# Tuning a minibinder against a MerR family regulator

The surface this binder covers is a stretch of largely hydrophobic helix faces, edged with charged residues and ending in a loop. It belongs to a MerR family transcriptional regulator from Holdemania, and the binder, 69 residues long, lays two helices across it.

Target sequence: MDYSIKEISERLGIPASTLRYYEKRGLIGPLQRSAGQVRVFSEADLRLLQIIQCLKRTGMPIEEIREFVGLIRQGDATLEQRTALFERHKAQIEGQIEQLQENLAVLQRKMKLFNIPAK

Starting binder: SPEIEESLILDRLSAFRVRAGKFKREFRVLPKNDGKGWRALRRAYRAFVREFRAYKRRARAFYRRRRAA

In silico complex, binder last:
Amino acid sequence: MDYSIKEISERLGIPASTLRYYEKRGLIGPLQRSAGQVRVFSEADLRLLQIIQCLKRTGMPIEEIREFVGLIRQGDATLEQRTALFERHKAQIEGQIEQLQENLAVLQRKMKLFNIPAK
Amino acid sequence: SPEIEESLILDRLSAFRVRAGKFKREFRVLPKNDGKGWRALRRAYRAFVREFRAYKRRARAFYRRRRAA
Repeated sequence: MDYSIKEISERLGIPASTLRYYEKRGLIGPLQRSAGQVRVFSEADLRLLQIIQCLKRTGMPIEEIREFVGLIRQGDATLEQRTALFERHKAQIEGQIEQLQENLAVLQRKMKLFNIPAK
Repeated sequence: SPEIEESLILDRLSAFRVRAGKFKREFRVLPKNDGKGWRALRRAYRAFVREFRAYKRRARAFYRRRRAA
């Protein structure tokens, strides 16, 4: 199933200008064009955009996102590279989860030690 | 797909970080003589910590499945 830029923008909540920027930067595409030179997004493009959206929300630099998506698009030819990138990314995520757990525990101890007024 | 599921794990982690920051700010600014406020904050924070622990278990389960595949 093919999608227009308007349909993708509405579905994902990504401004059309941002979608055009993503193509320009090589995060997606090159996109196919219909009659009248209108951009056409495939199901594969939609899946890649969902991944890009999530990674961008985590603060990942755009060039790192491009590298990761590029490896995904190349399939089995980049399996070793993707595995190595996955392990680095996994280690980063696990470290961030543990850091947040520690931060939550510190605040929990501070709250436990705080004497709440009876009134 | 595994890539989408991992992206969701990252998105949820980011959201937990924002919420944790809000709790830290509230702890800093809540008036010390507001006993009702402090009891509510402590209750909400306990619930939040439980949510995070459940999220952590699900993230670990995903990575165990991915590793085995």

Nothing here is measured in a lab: both the structures and the outcomes are computed. Each mutant is made from, and compared with, the parent sequence, meaning the best design so far. Swaps are always in the binder, and the residues they touch are the target's.

## 1. L41F

L41, in helix 2, rests against the target's M111. Is the target predicted to be held less tightly after L41F?

No, about as tightly, so the parent stays. The ring meets the same methionine and finds no additional partner.

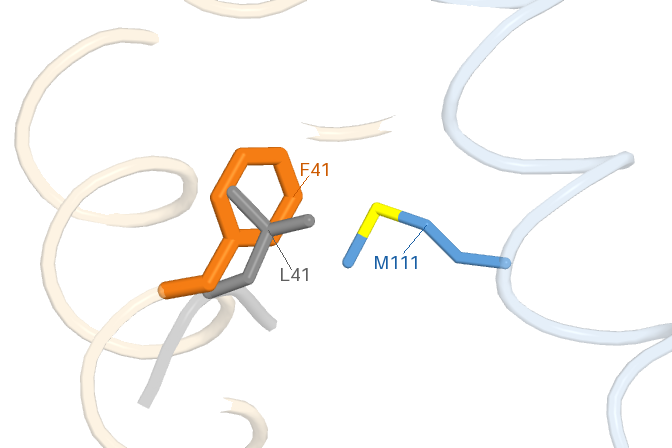
L41F beside M111, with the old side chain gray, the new one orange and target residues blue. Throughout, dashed lines are the polar contacts of just the one model drawn; a bond that most other predictions lack is treated as absent in the text.

## 2. E3A

E3, early in helix 1, lies against I51 and I72. Is E3A likely to reinforce the interaction?

No, it is likely left as is, and E3 stays. Alanine makes no lasting contact, suggesting that the glutamate contributes little.

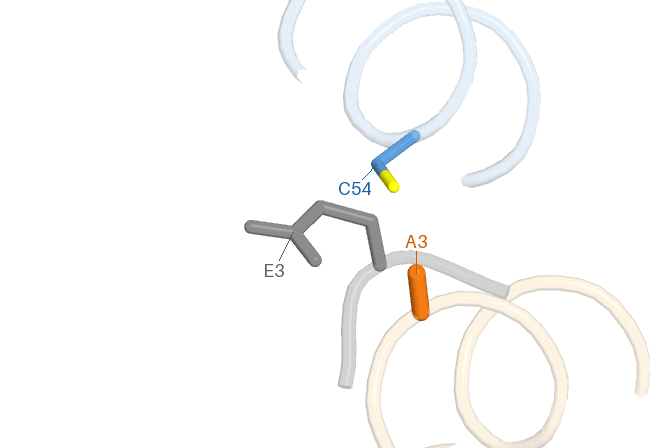
E3A near the target's C54, with the old binder overlaid on the new pose.

## 3. L13M and R60M

In helix 1, L13 touches Q96 and I97; in helix 2, R60 forms a salt bridge with E98. Are L13M and R60M predicted to improve binding, or are they a liability?

They improve predicted binding, and this mutant becomes the parent. M13 keeps both neighbors and adds I93 and L100, while M60 gives up the salt bridge and leans on E94. Flexible methionine may fit the hydrophobic patch more fully, but neither swap is tested alone.

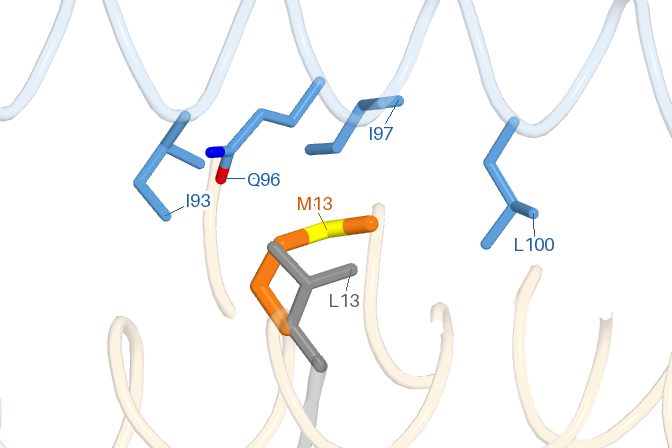
L13M among the target's I93, Q96, I97 and L100.

## 4. A20G

A20, in helix 1, only grazes L100. Is A20G likely to make the binder stickier?

No, stickiness is likely unchanged, and A20 stays. Glycine brushes Q96 and L100, and the pose shifts, letting the binder's E6 pair with the target's R82. The lost methyl group apparently carries little load.

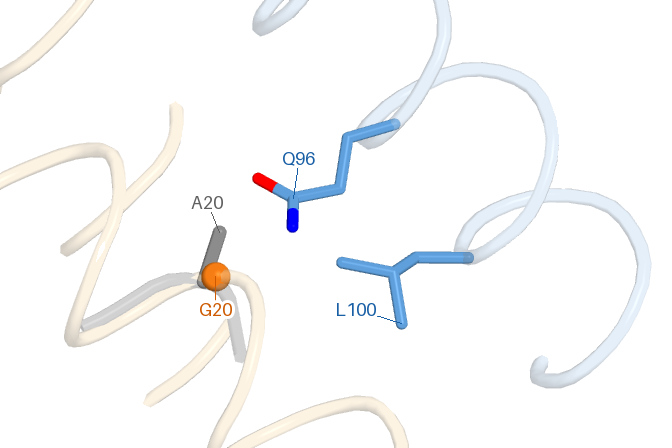
A20G near Q96 and L100, with the old binder overlaid on the new pose.

## 5. E6T and R67Q

E6, in helix 1, rests on F86, while R67, at the end of helix 2, sits near the similarly charged K90. Do E6T and R67Q impair predicted binding?

No, it is left intact, but the pair is not adopted. T6 skims F86 and H89, and Q67 skims K90. Relieved repulsion might offset lost packing, or both might matter little.

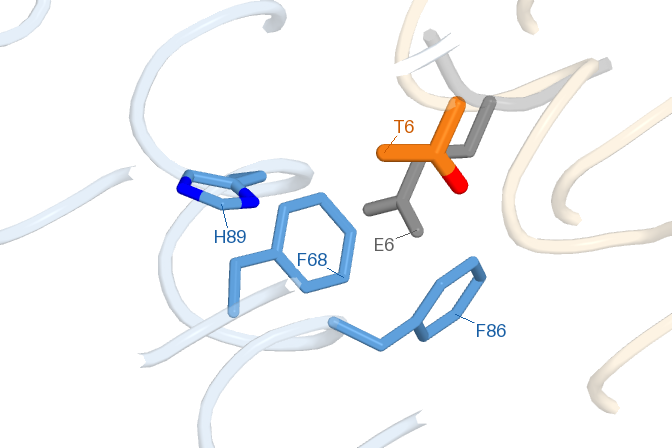
E6T near the target's F68, F86 and H89.

## 6. K56R

K56, in helix 2, touches I97 and hydrogen-bonds to Q101. Is K56R predicted to bind more tightly, and so worth synthesizing?

Probably not; predicted binding looks unchanged, so lysine stays. Arginine keeps I97 but loses Q101, hinting that this hydrogen bond is dispensable.

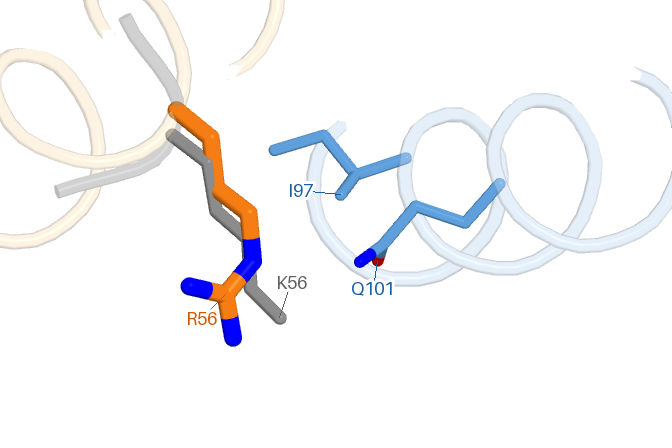
K56R beside the target's I97 and Q101.

## 7. Y63L

Y63, late in helix 2, lies against F86, K90 and I93. Is the target predicted to be held less tightly after Y63L?

No, it is predicted to be held more tightly, and this mutant is the new parent. Leucine keeps F86 and K90 and trades I93 for E94. The binder's E6 also gains contact with F68 and a hydrogen bond to H89. A more compact hydrophobic side chain may let both helices settle better.

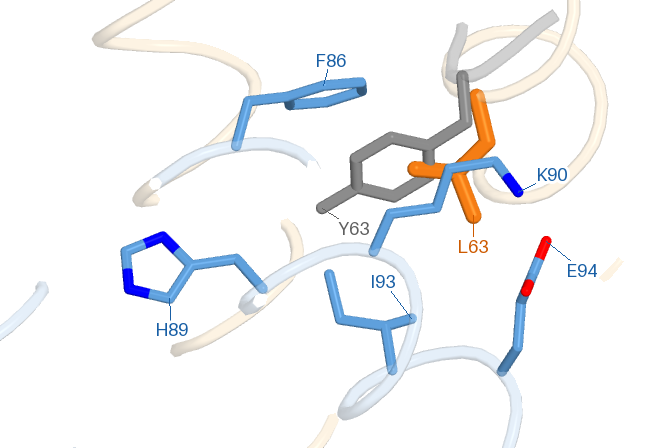
Y63L among the target's F86, H89, K90, I93 and E94.

## 8. L63K and R66F

L63 touches F86, K90 and E94, and R66, a turn further along, also touches F86. Are L63K and R66F likely to reinforce the interaction?

No, they likely undermine it severely, and both are dropped. No reliable pose emerges, so the new contacts are unknown. A lysine beside the target's K90 could be repelled, though R66F may share the blame.

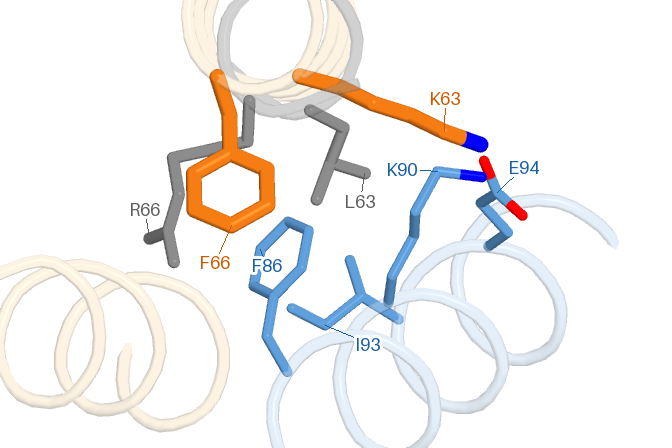
L63K and R66F overlaid on the parent's pose, near F86, K90, I93 and E94.

## 9. G35R and Y55F

In helix 2, G35 lightly brushes I116, P117 and K119, and Y55 rests on I97. Are G35R and Y55F predicted to help binding or hurt it?

Neither; the pair looks neutral, and the parent stays. Neither new side chain holds a lasting target contact. The tyrosine hydroxyl seems unnecessary, unless the two swaps offset each other.

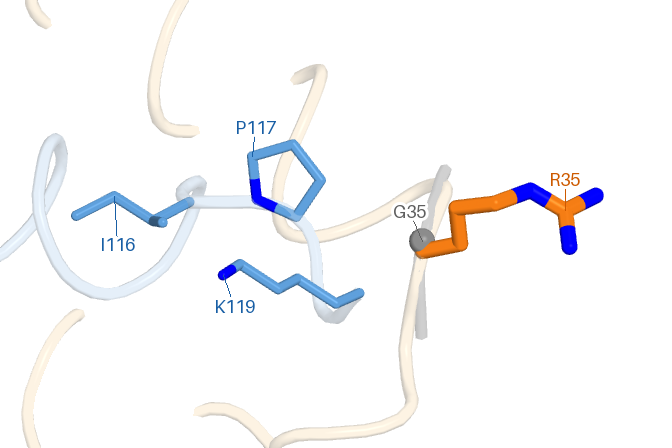
G35R near the target's I116, P117 and K119.

## 10. E3Q and R17H

In helix 1, E3 touches I72 and R17 lies along Q96. Are E3Q and R17H likely to make the binder stickier?

No, likely far less sticky, and both are discarded. The mutant has no trustworthy pose. Since position 3 tolerated alanine earlier, suspicion falls on histidine, which is shorter than arginine and usually uncharged, but the pair cannot prove it.

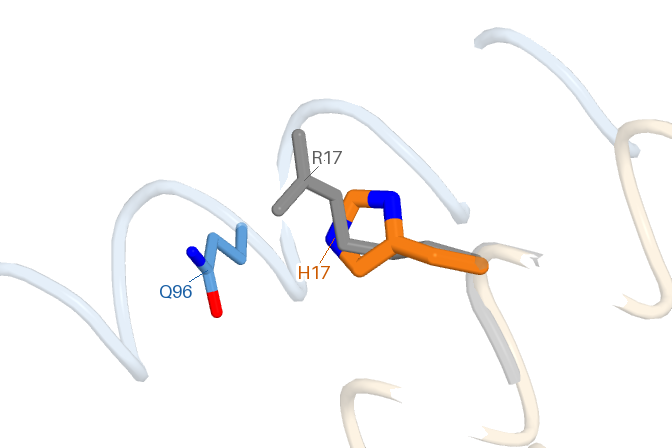
R17H overlaid on the parent's pose, beside Q96.

## 11. L63W

The parent's L63 sits against F86, K90 and E94. Does L63W impair predicted binding?

Yes, it does, so leucine stays. Tryptophan reaches H89 and I93 in place of E94, but further away the binder's R39, L41 and R42 lose contacts with I116 or M111. As with tyrosine, a bulky ring may keep the helix from seating well.

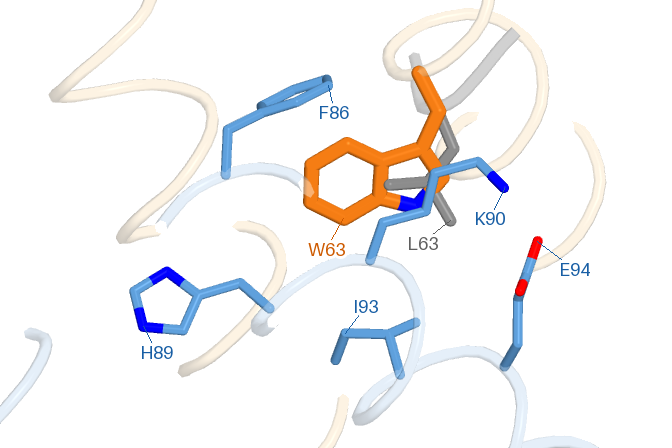
L63W among the target's F86, H89, K90, I93 and E94.

## 12. Y55M

Y55, midway along helix 2, leans on I97. Is Y55M worth synthesizing if the goal is higher predicted affinity?

No, it is predicted to bind worse, and Y55 stays. Methionine makes no lasting contact, the pose shifts, and the binder's M13 loses Q96, I97 and L100. Phenylalanine also left I97 without an evident penalty, so the ring's role may be to brace the binder.

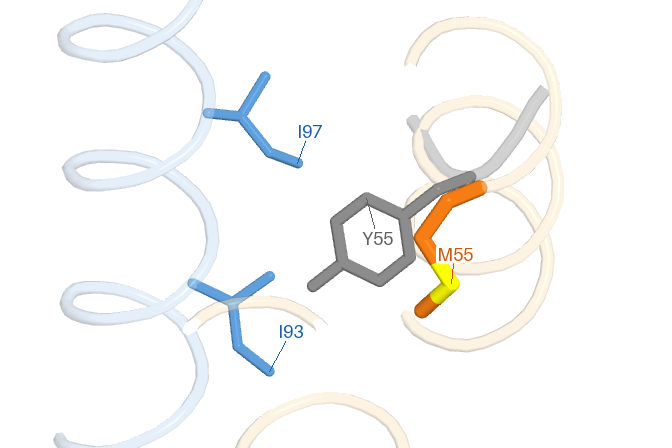
Y55M near the target's I93 and I97.

## 13. L10Y and L63V

L10, in helix 1, touches H89 and I93, while L63 touches F86, K90 and E94. Is the target predicted to be held less tightly after L10Y and L63V?

Yes, the predicted hold is much looser, so the parent stands. In a different pose, Y10 meets F68, L85 and F86 and hydrogen-bonds to the backbone of R82, while V63 keeps only F86. Tyrosine may be too large for the original seat, or valine too short.

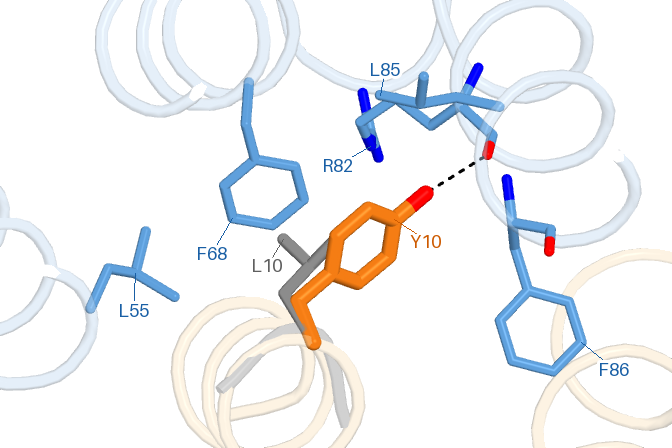
L10Y near L55, F68, R82, L85 and F86, with the old binder overlaid on the new pose.

## 14. S7T

S7, in helix 1, nestles against I51 and L55. Is S7T likely to reinforce the interaction?

No, it is likely weakened greatly, and serine stays. Threonine keeps L55 and exchanges I51 for C54. That small change hardly explains the loss; perhaps the extra methyl group crowds a tight spot.

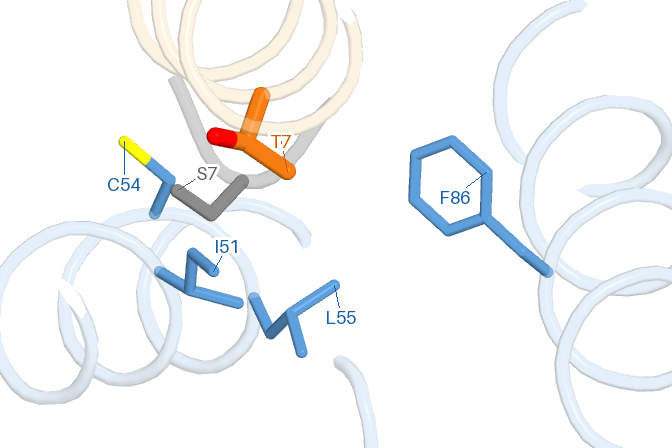
S7T among the target's I51, C54, L55 and F86.

## 15. I9E and L63V

I9, in helix 1, rests on I93, and L63 on F86, K90 and E94. Are I9E and L63V predicted to improve binding, or are they a liability?

They are a large predicted liability and are not kept. E9 holds no lasting contact, and V63 slips from F86 toward I93. Glutamate is a poor partner for isoleucine, but valine may also contribute.

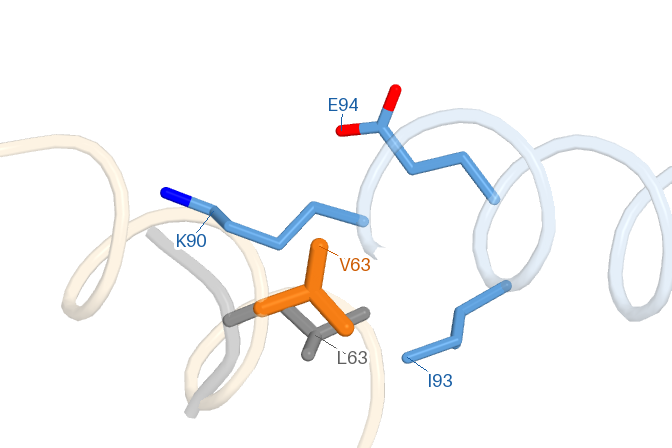
L63V near K90, I93 and E94, with the old binder overlaid on the new pose.

## 16. I9A

The parent's I9 lies against the target's I93. Is I9A likely to make the binder stickier?

No, likely far less sticky, so I9 stays. Alanine loses I93, the pose shifts, and the binder's E3 and I4 leave I72, R47 and I51. Together with the glutamate mutant, this suggests that hydrophobic bulk here anchors helix 1.

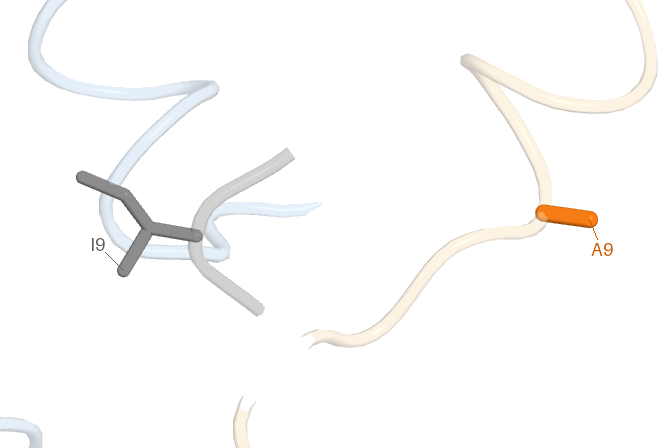
I9A, with the old binder overlaid on the new pose and no target residue close enough to draw.

## What this target wants

The best design carries L13M, R60M and Y63L, and its predicted binding is far better than the starting binder's.

Final binder: SPEIEESLILDRMSAFRVRAGKFKREFRVLPKNDGKGWRALRRAYRAFVREFRAYKRRAMAFLRRRRAA

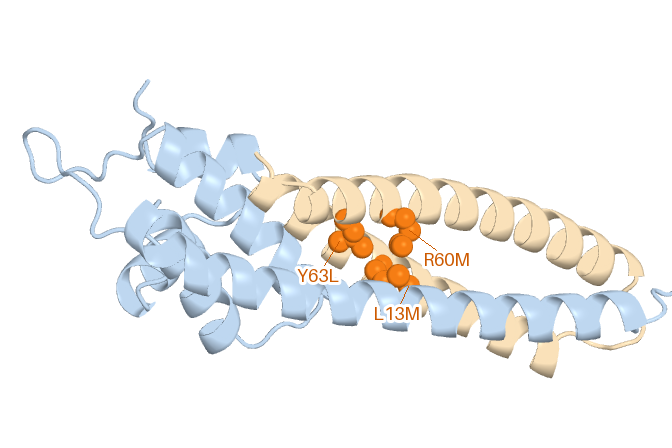
The final complex, with the target pale blue, the binder pale orange and the side chains changed by L13M, R60M and Y63L as orange spheres.

On binder helix 1, the predictions favor a small serine at 7 and a sizable hydrophobic residue at 9. On helix 2, they favor an aromatic ring at 55 and leucine at 63, against the target's F86 and K90. Methionines at 13 and 60 are favored as a pair, and L10 and R17 are prudent to keep, though neither is tested alone.

The binder's F27, W38, Y45, F48 and F52 cover the target's hydrophobic run from I97 to I116, and D11 pairs with R57, but none is varied here. Positions 3, 20, 41 and 56 tolerate the single swaps tried.

The predictions argue against branching at 7, shrinking 9, a flexible chain at 55 and bulky rings at 63. Less certainly, they also disfavor a charge at 9 or 63, and valine at 63.